# Substitutions in a minibinder against adenosylcobinamide kinase

The target is adenosylcobinamide kinase from Niallia.

Target sequence: MHFITGGSLHGKKSWALTFAKEQGFVNGKVIRLFDAKKIDIESDKEQSTDFYIMEGLEWMIKHRLQEESLEQTIVYMKTFVEELLQWERIEKNRCVFLIGSDITKGIVPIDKEDRMWRDATGLIFQQIVKKADRVDVIWYGLNERLK

Starting binder: MPSFRERFGEAAEEFMEEFGLSPVQRLFFLVDARRVLRILLKQAGDDAPMDEARRALRMAAEEAARIPDSMGEEVRAYAASQ

Folding the sequences together gives this model.
Amino acid sequence: MHFITGGSLHGKKSWALTFAKEQGFVNGKVIRLFDAKKIDIESDKEQSTDFYIMEGLEWMIKHRLQEESLEQTIVYMKTFVEELLQWERIEKNRCVFLIGSDITKGIVPIDKEDRMWRDATGLIFQQIVKKADRVDVIWYGLNERLK
Amino acid sequence: MPSFRERFGEAAEEFMEEFGLSPVQRLFFLVDARRVLRILLKQAGDDAPMDEARRALRMAAEEAARIPDSMGEEVRAYAASQ
């Protein structure tokens, strides 16, 4: 699993797509996690998808927090990440590129209602960093590898 | 011939002037510009590409220009945390 974070609009998705191509991945799908209705990870034998770009992790967390407790959200997100890791383990040449903006940085005021969202995102990102094989931060189109 | 660090510093000054950054906005911009410089120096040293540097500096200046001067304390805390 490759986790990519950084500022909003700093080029995380474009970097991940370029990086996936450079690594030899050829058939990917982009999933917007903000559209939580359908996160469909193909498990059939006819599947040729070798990578996913999954973006908007912070918005998925926000949506979950509006429906359930912080503890329930953390458990849900842990299960979600484990399902992605299971998909990767089915075949050698699979990768999930998991993308989330760092909403704990920046000077723009965040409402008090968004404080729990910011804290939850920070906690969940820390857990993802522990499970990911590689972590990159994108700064103004430039990557810095953390792991 | 000026070093990459000298050329980078000159470009950073040009962007601060071009965007008319206030003292608060300059503080924010320079914190992020310092990180861009470190990344580029680590990747390529004195051969680091000025076109990538200028692109990153422009993006950082655009972001800094959106910061209200009323957020001076928040910007100083950000700078101190880096």

All structures and binding outcomes here are computer predictions, not laboratory measurements.

## Trial 1: M71I

M71I, in a binder loop, is predicted to impair binding relative to the starting design, which remains the template (the best design so far). M71 rests against target I107. The variant cannot be placed reliably on the target, so its contacts offer no explanation.

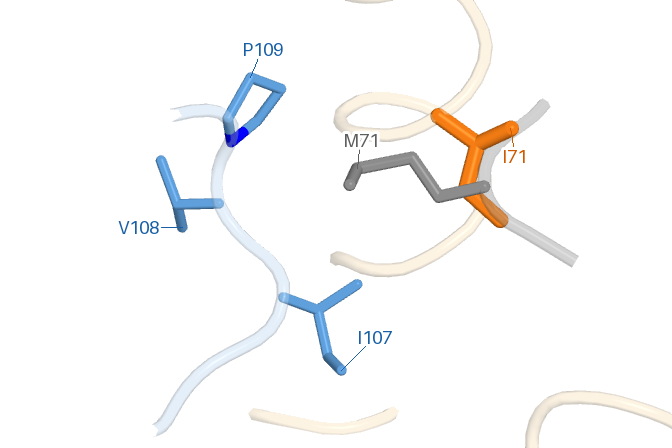
M71I overlaid on the earlier design's pose, with the old side chain gray, the new one orange, and target I107, V108 and P109 blue. Each close-up shows one of several predicted models, with close polar atoms joined by dashes; some don't hold up in repeat predictions, and the text doesn't count them.

## Trial 2: D32Q

In helix 2, D32Q is predicted to improve binding greatly, and the variant becomes the template. Both side chains lie against target Y140 and hydrogen-bond to it. Elsewhere, binder M59 gains contact with target H10, while binder R35 loses its salt bridge to target E144. A neutral amide may be easier to bury beside the ring than a charged carboxylate, though this could depend on the surrounding residues.

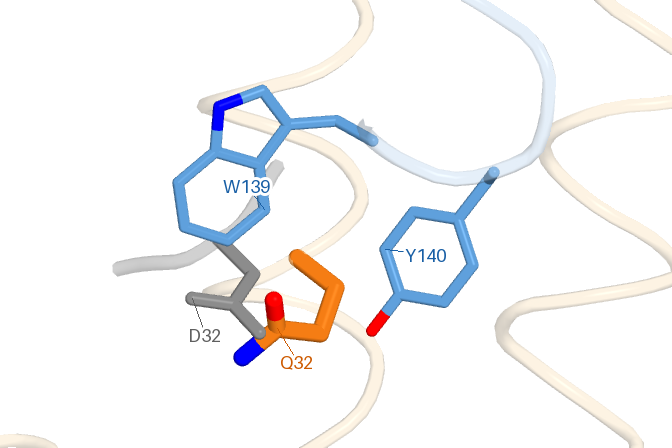
D32Q beside target W139 and Y140.

## Trial 3: I39T

The helix 2 substitution I39T is predicted to impair binding and is not kept. Isoleucine spans target strand residues W139, L142 and E144, whereas threonine makes no lasting contact. The salt bridge from binder R38 to target E144 also disappears. Threonine is probably too short and polar to cover this patch.

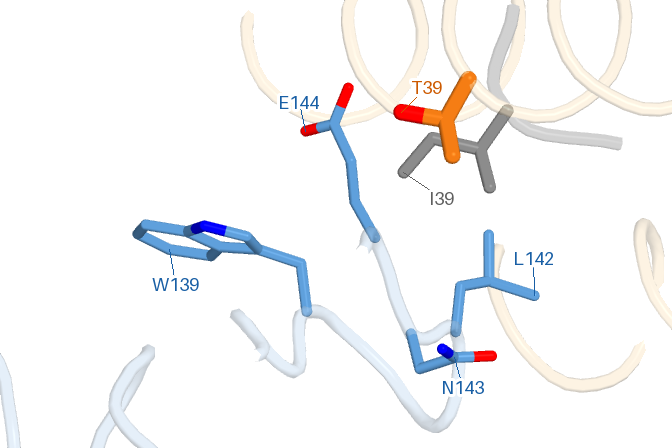
I39T with target W139, L142, N143 and E144.

## Trial 4: Q32N, E52K and A56S

Together, Q32N in helix 2 and E52K and A56S in helix 3 are predicted to improve binding, and all three enter the template. N32 preserves the packing and hydrogen bond with target Y140. K52 lies against target L142, which glutamate only grazes. S56 keeps alanine's contact with L142 and adds a hydrogen bond to the Y140 backbone.

Elsewhere, binder R35 replaces R38 as the salt-bridge partner of target E144, and binder Q43 gains a hydrogen bond to target N143. Any of these changes may help, so no single substitution can be credited.

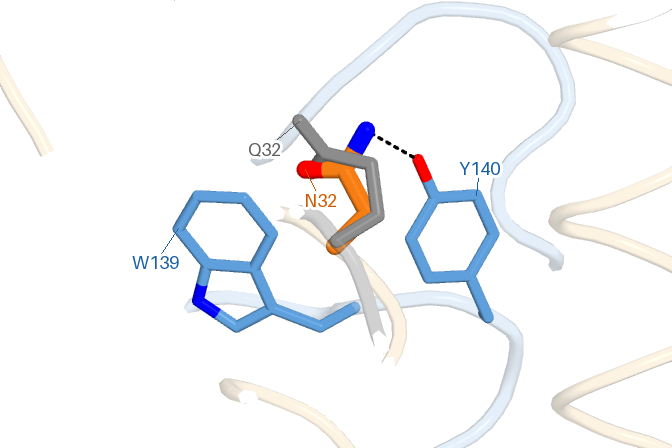
Q32N near target W139 and Y140.

## Trial 5: P68S

P68S is predicted to leave binding essentially unchanged, so the template keeps proline. Neither residue at this loop position holds a contact with the target, which may explain the tolerance.

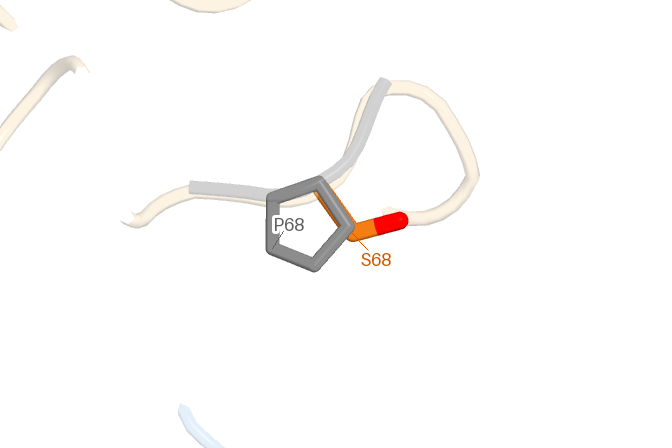
P68S, with no target residue near enough to draw.

## Trial 6: I39Y, A60M and E74M

Combining I39Y, A60M and E74M, in helices 2, 3 and 4 respectively, is predicted to impair binding severely. Y39 still meets target W139 and L142 and adds a hydrogen bond to the target's N143 backbone, but no longer touches E144. M60 and M74 retain their predecessors' contacts with target Y140 and I107, respectively.

Nearby, binder L40 parts from L142 and binder R35 loses its salt bridge. The bulky tyrosine may displace its neighbours, although its effect is not isolated. The template stands.

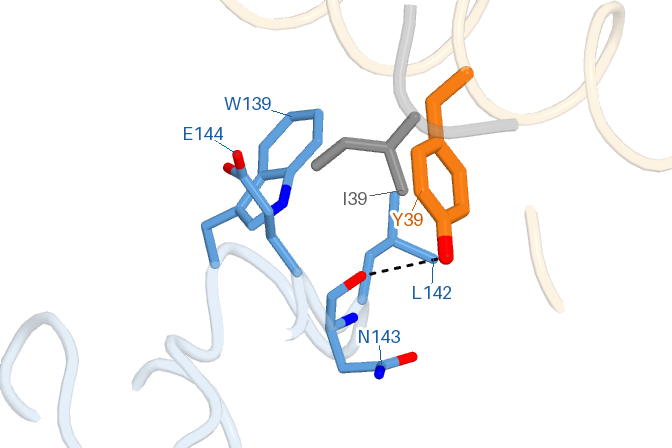
I39Y among target W139, L142, N143 and E144.

## Trial 7: M1S

No appreciable change in binding is predicted for M1S, and it is not adopted. Neither methionine nor serine at the binder's N-terminus engages the target consistently.

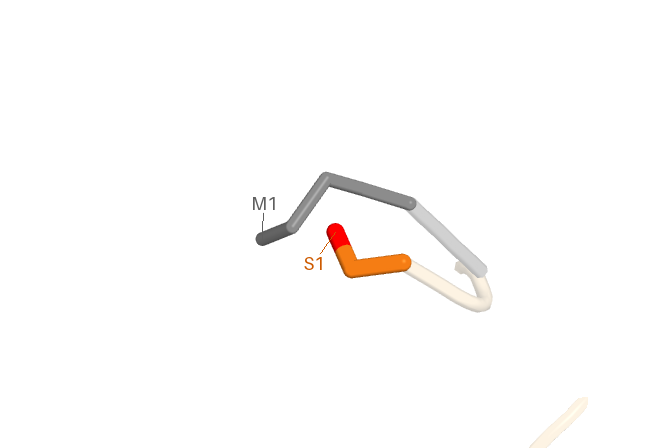
M1S, with no target residue close enough to show.

## Trial 8: V36L

With V36L in helix 2, binding is predicted to stay about the same. Valine contacts target Y140 and L142, and the longer leucine also reaches W139. Touching more of the target does not necessarily make a better design, and the template keeps valine.

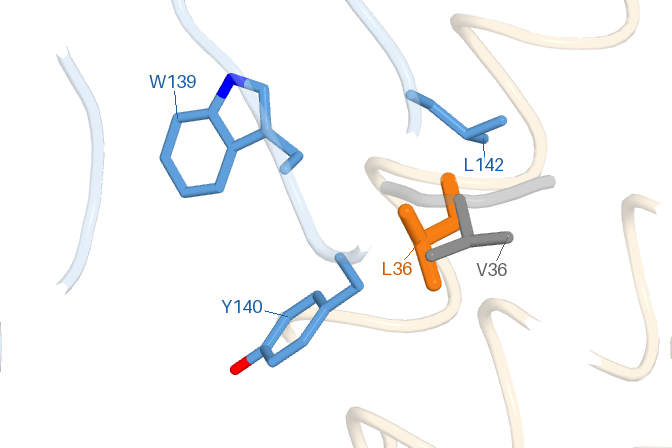
V36L beside target W139, Y140 and L142.

## Trial 9: F28H

F28H, also in helix 2, is predicted to have little effect on binding and is not retained. Phenylalanine leans on target I107, while the more polar histidine only brushes I107 and Y140. Close packing from this position therefore seems dispensable.

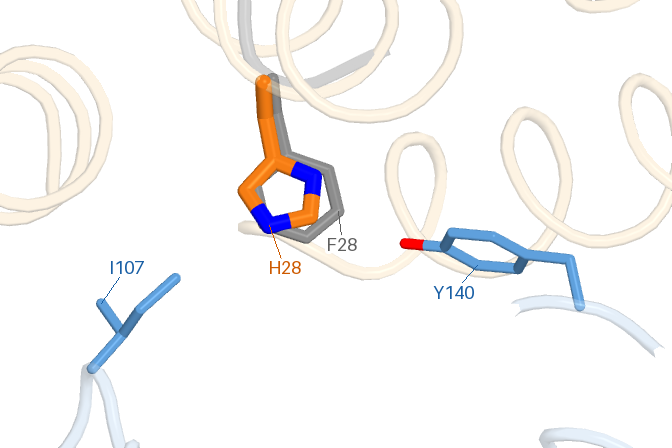
F28H with target I107 and Y140.

## Trial 10: I67Y, E74A and Q82M

The combination of I67Y, E74A and Q82M is predicted to impair binding, so the template is unchanged. Binder I67, in a loop, and E74, in helix 4, both sit against target I107, and neither replacement maintains that contact. At the C-terminus, M82 loses glutamine's faint touch on target W139.

Binder V75 also leaves I107, and binder M71 leaves target P109. A looser hold on this whole target loop is a plausible cause.

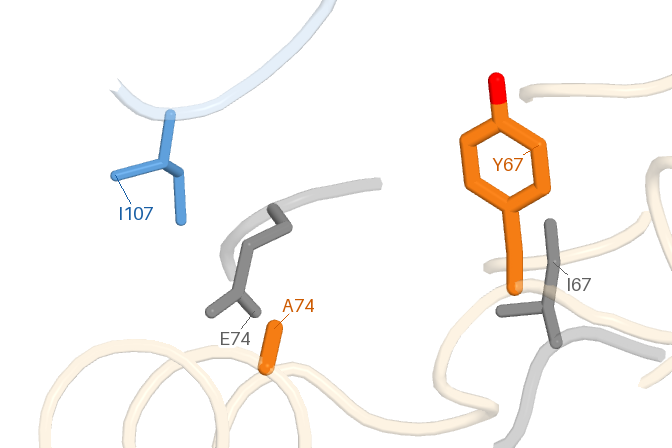
I67Y and E74A around target I107.

## Trial 11: M71S

Binding is predicted to be much the same with M71S, which is not carried forward. In the current template, M71 lies against target V108 and P109, whereas serine just skims I107. Methionine's packing thus appears optional. Isoleucine's poorer result in trial 1 may reflect its branched shape, although that trial uses a different template.

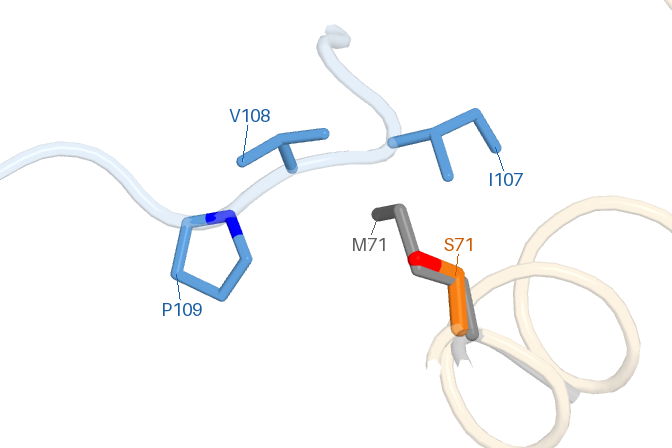
M71S near target I107, V108 and P109.

## Trial 12: I39W, S56V and M71Y

I39W, S56V and M71Y are together predicted to impair binding greatly, and none is kept. W39 touches target L142 and hydrogen-bonds to the N143 backbone, but gives up target W139 and E144. V56 contacts target Y140 and L142, yet has no hydroxyl to make serine's hydrogen bond. Y71 keeps target V108 but loses P109.

Binder V36 and L40 also separate from L142. As in trial 6, a large ring at position 39 accompanies lost packing nearby, suggesting crowding.

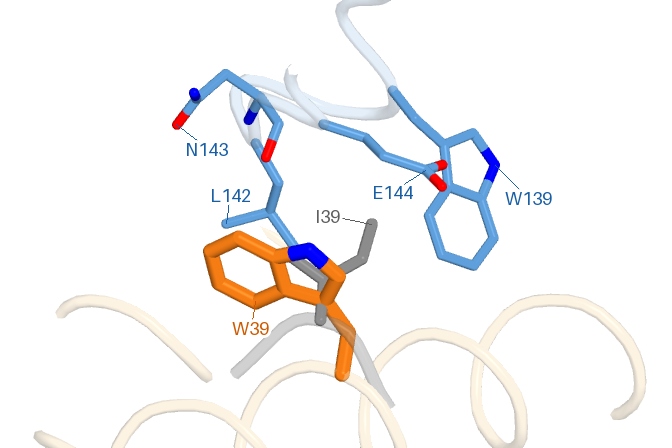
I39W with target W139, L142, N143 and E144.

## Trial 13: N32P, Q43K and P49D

Introducing N32P, Q43K and P49D is predicted to impair binding sharply, so the template stays. P32 still touches target Y140 but loses the hydrogen bond, and proline may also distort helix 2. Further along that helix, K43 preserves glutamine's hydrogen bonding to target N143. Loop position 49 has no stable target partner before or after.

Binder K52, M71 and V75 lose contact with target L142, P109 and I107, respectively. Proline is a reasonable suspect, but it is not tested alone.

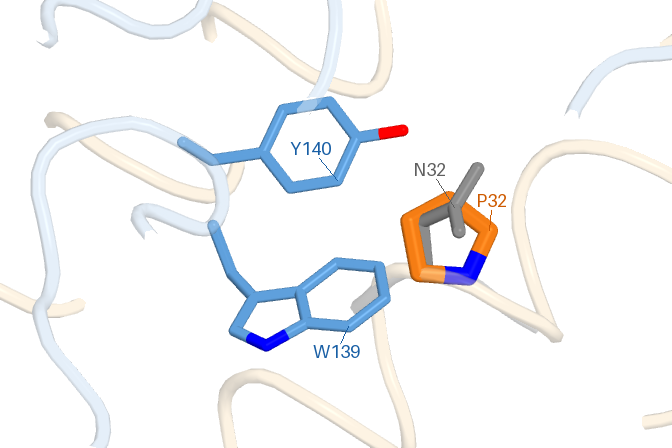
N32P beside target W139 and Y140.

## Trial 14: V36Y

On its own, V36Y is predicted to impair binding severely and is discarded. Valine nestles against target Y140 and L142, while the tyrosine variant yields no dependable bound structure. Since leucine is tolerated here, the likely inference is that the site has room for a modest aliphatic group but not a large ring.

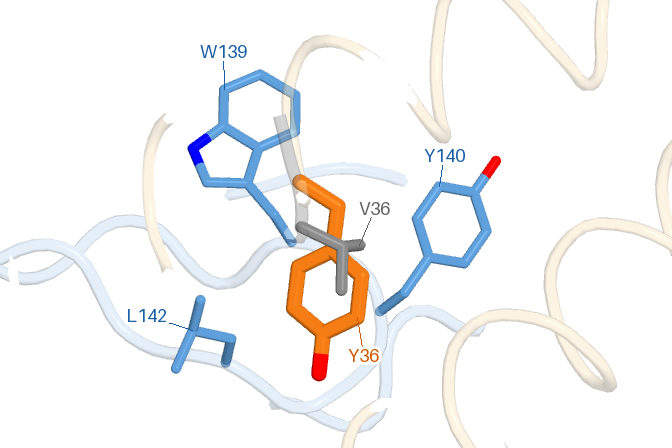
V36Y with target W139, Y140 and L142.

## Trial 15: M59E, R66M and E74D

As a set, M59E and R66M in helix 3 and E74D in helix 4 are predicted to impair binding and are not adopted. M59 touches target H10 and Y140, but glutamate keeps only Y140. M66 loses arginine's marginal contact with target L9, and the shorter D74 scarcely reaches target I107. Thinner packing, or a new charge beside the Y140 ring, could account for the result.

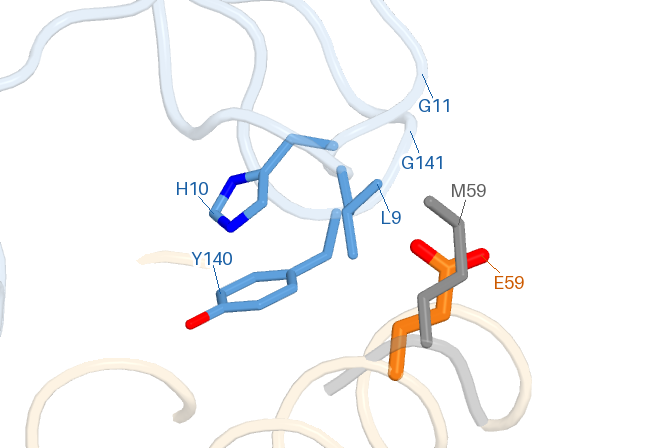
M59E near target L9, H10, G11, Y140 and G141.

## Trial 16: P23E, N32D and A60V

P23E, N32D and A60V are jointly predicted to leave binding about level, and the template is retained. Position 23, in helix 2, makes no persistent target contact with either residue. D32 and V60 preserve their predecessors' interactions with target Y140, although binder E63 loses its hydrogen bond to it.

Given trial 2, aspartate might be expected to cost more. The contacts do not explain the difference, and other substitutions may compensate.

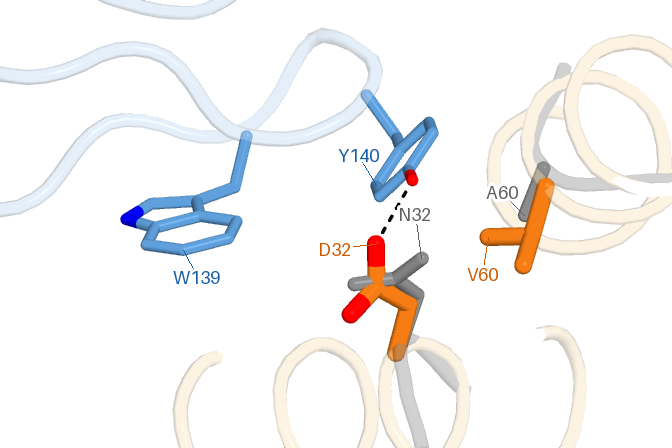
N32D and A60V beside target W139 and Y140.

## Trial 17: V31A, N32Q and V36L

Made together in helix 2, V31A, N32Q and V36L are predicted to impair binding greatly and are set aside. Neither residue at position 31 engages the target steadily. Q32 retains the packing and hydrogen bond with target Y140, and L36 again adds target W139. Binder Q43 loses a hydrogen bond to target N143.

These modest shifts hardly explain so large an effect. V31A might weaken the binder's own packing, or Q32 and L36, each acceptable in an earlier design, might fit poorly together.

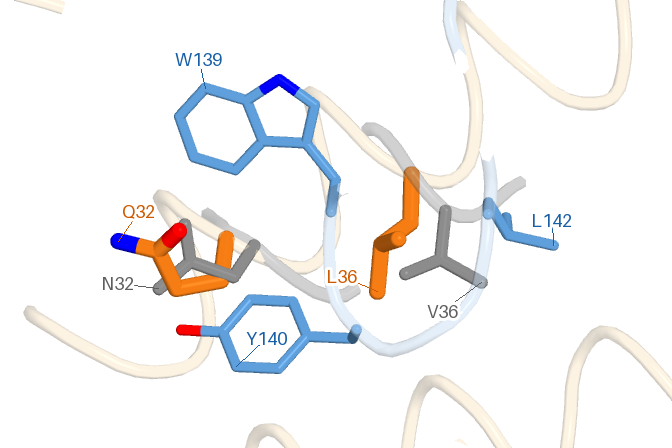
V36L and N32Q with target W139, Y140 and L142.

## Trial 18: Q43Y, M59T and I67L

Q43Y with M59T and I67L is predicted to impair binding heavily, leaving the template in place. Q43 hydrogen-bonds to both the backbone and side chain of target N143, which tyrosine merely grazes. T59 keeps target Y140 but loses H10, while L67 preserves the contact with target I107. The missing hydrogen bonds and reduced packing may both contribute.

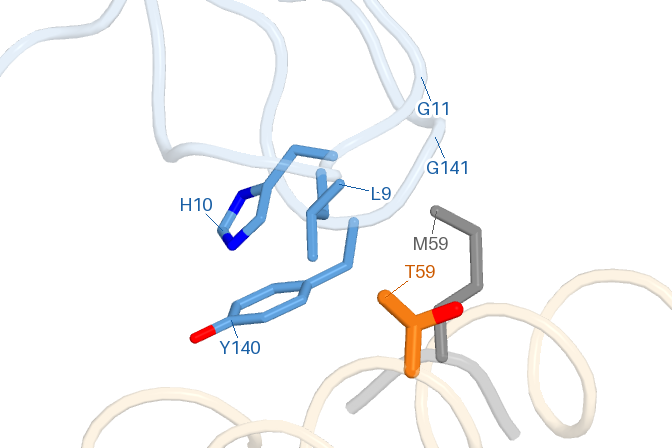
M59T near target L9, H10, G11, Y140 and G141.

## Trial 19: F28I, A60L and V75S

The substitutions F28I, A60L and V75S are predicted to impair binding greatly in combination, and none is kept. I28 still meets target I107 and L60 still meets target Y140, but S75, in helix 4, loses valine's contact with I107.

Binder N32 loses both its packing and its hydrogen bond with Y140, and binder Q43 loses a hydrogen bond to target N143. Leucine may crowd N32 away while serine removes hydrophobic cover, but their effects cannot be separated.

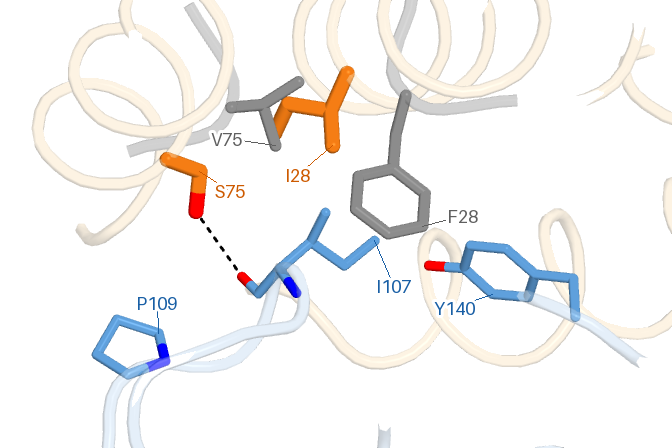
F28I and V75S with target I107, P109 and Y140.

## The final design

The best design overall is the template from trial 4. It differs from the start by D32N, E52K and A56S and is predicted to bind far better.

Final binder: MPSFRERFGEAAEEFMEEFGLSPVQRLFFLVNARRVLRILLKQAGDDAPMDKARRSLRMAAEEAARIPDSMGEEVRAYAASQ

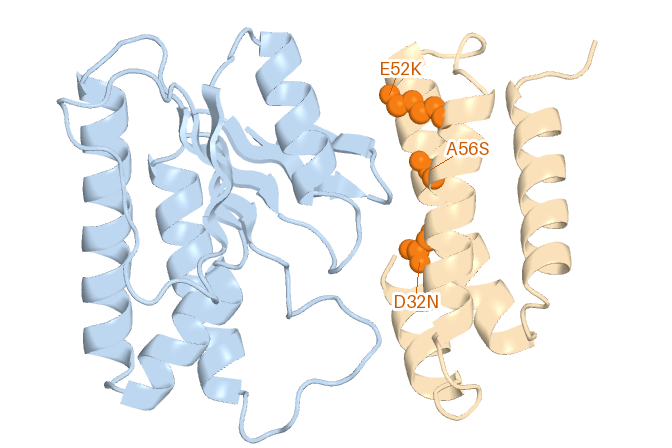
The final complex, with the target pale blue, the binder pale orange and the side chains that differ from the start as orange spheres.

## What this target wants from a binder

Around target Y140, the predictions favor close packing combined with hydrogen bonds. The best design supplies an amide at binder position 32, a small hydroxyl at 56, methionine at 59, alanine at 60 and glutamate at 63. The amide has the most direct support, although aspartate is tolerated in one combination.

Along target W139, L142, N143 and E144, the predictions favor medium-sized aliphatic side chains: valine or leucine at binder position 36 and isoleucine at 39. Binder L40 and K52 add packing against L142, while R35 pairs with E144 and Q43 hydrogen-bonds to N143.

At the target loop around I107, the predictions favor keeping the cover from binder I67, E74 and V75, though that evidence comes from combined substitutions. Binder positions 28 and 71 accept histidine and serine, respectively.

Single substitutions argue against tyrosine at 36, threonine at 39 and isoleucine at 71. With less certainty, the combinations argue against proline at 32, large aromatics at 39 or 43, glutamate or threonine at 59, and side chains larger than valine at 60.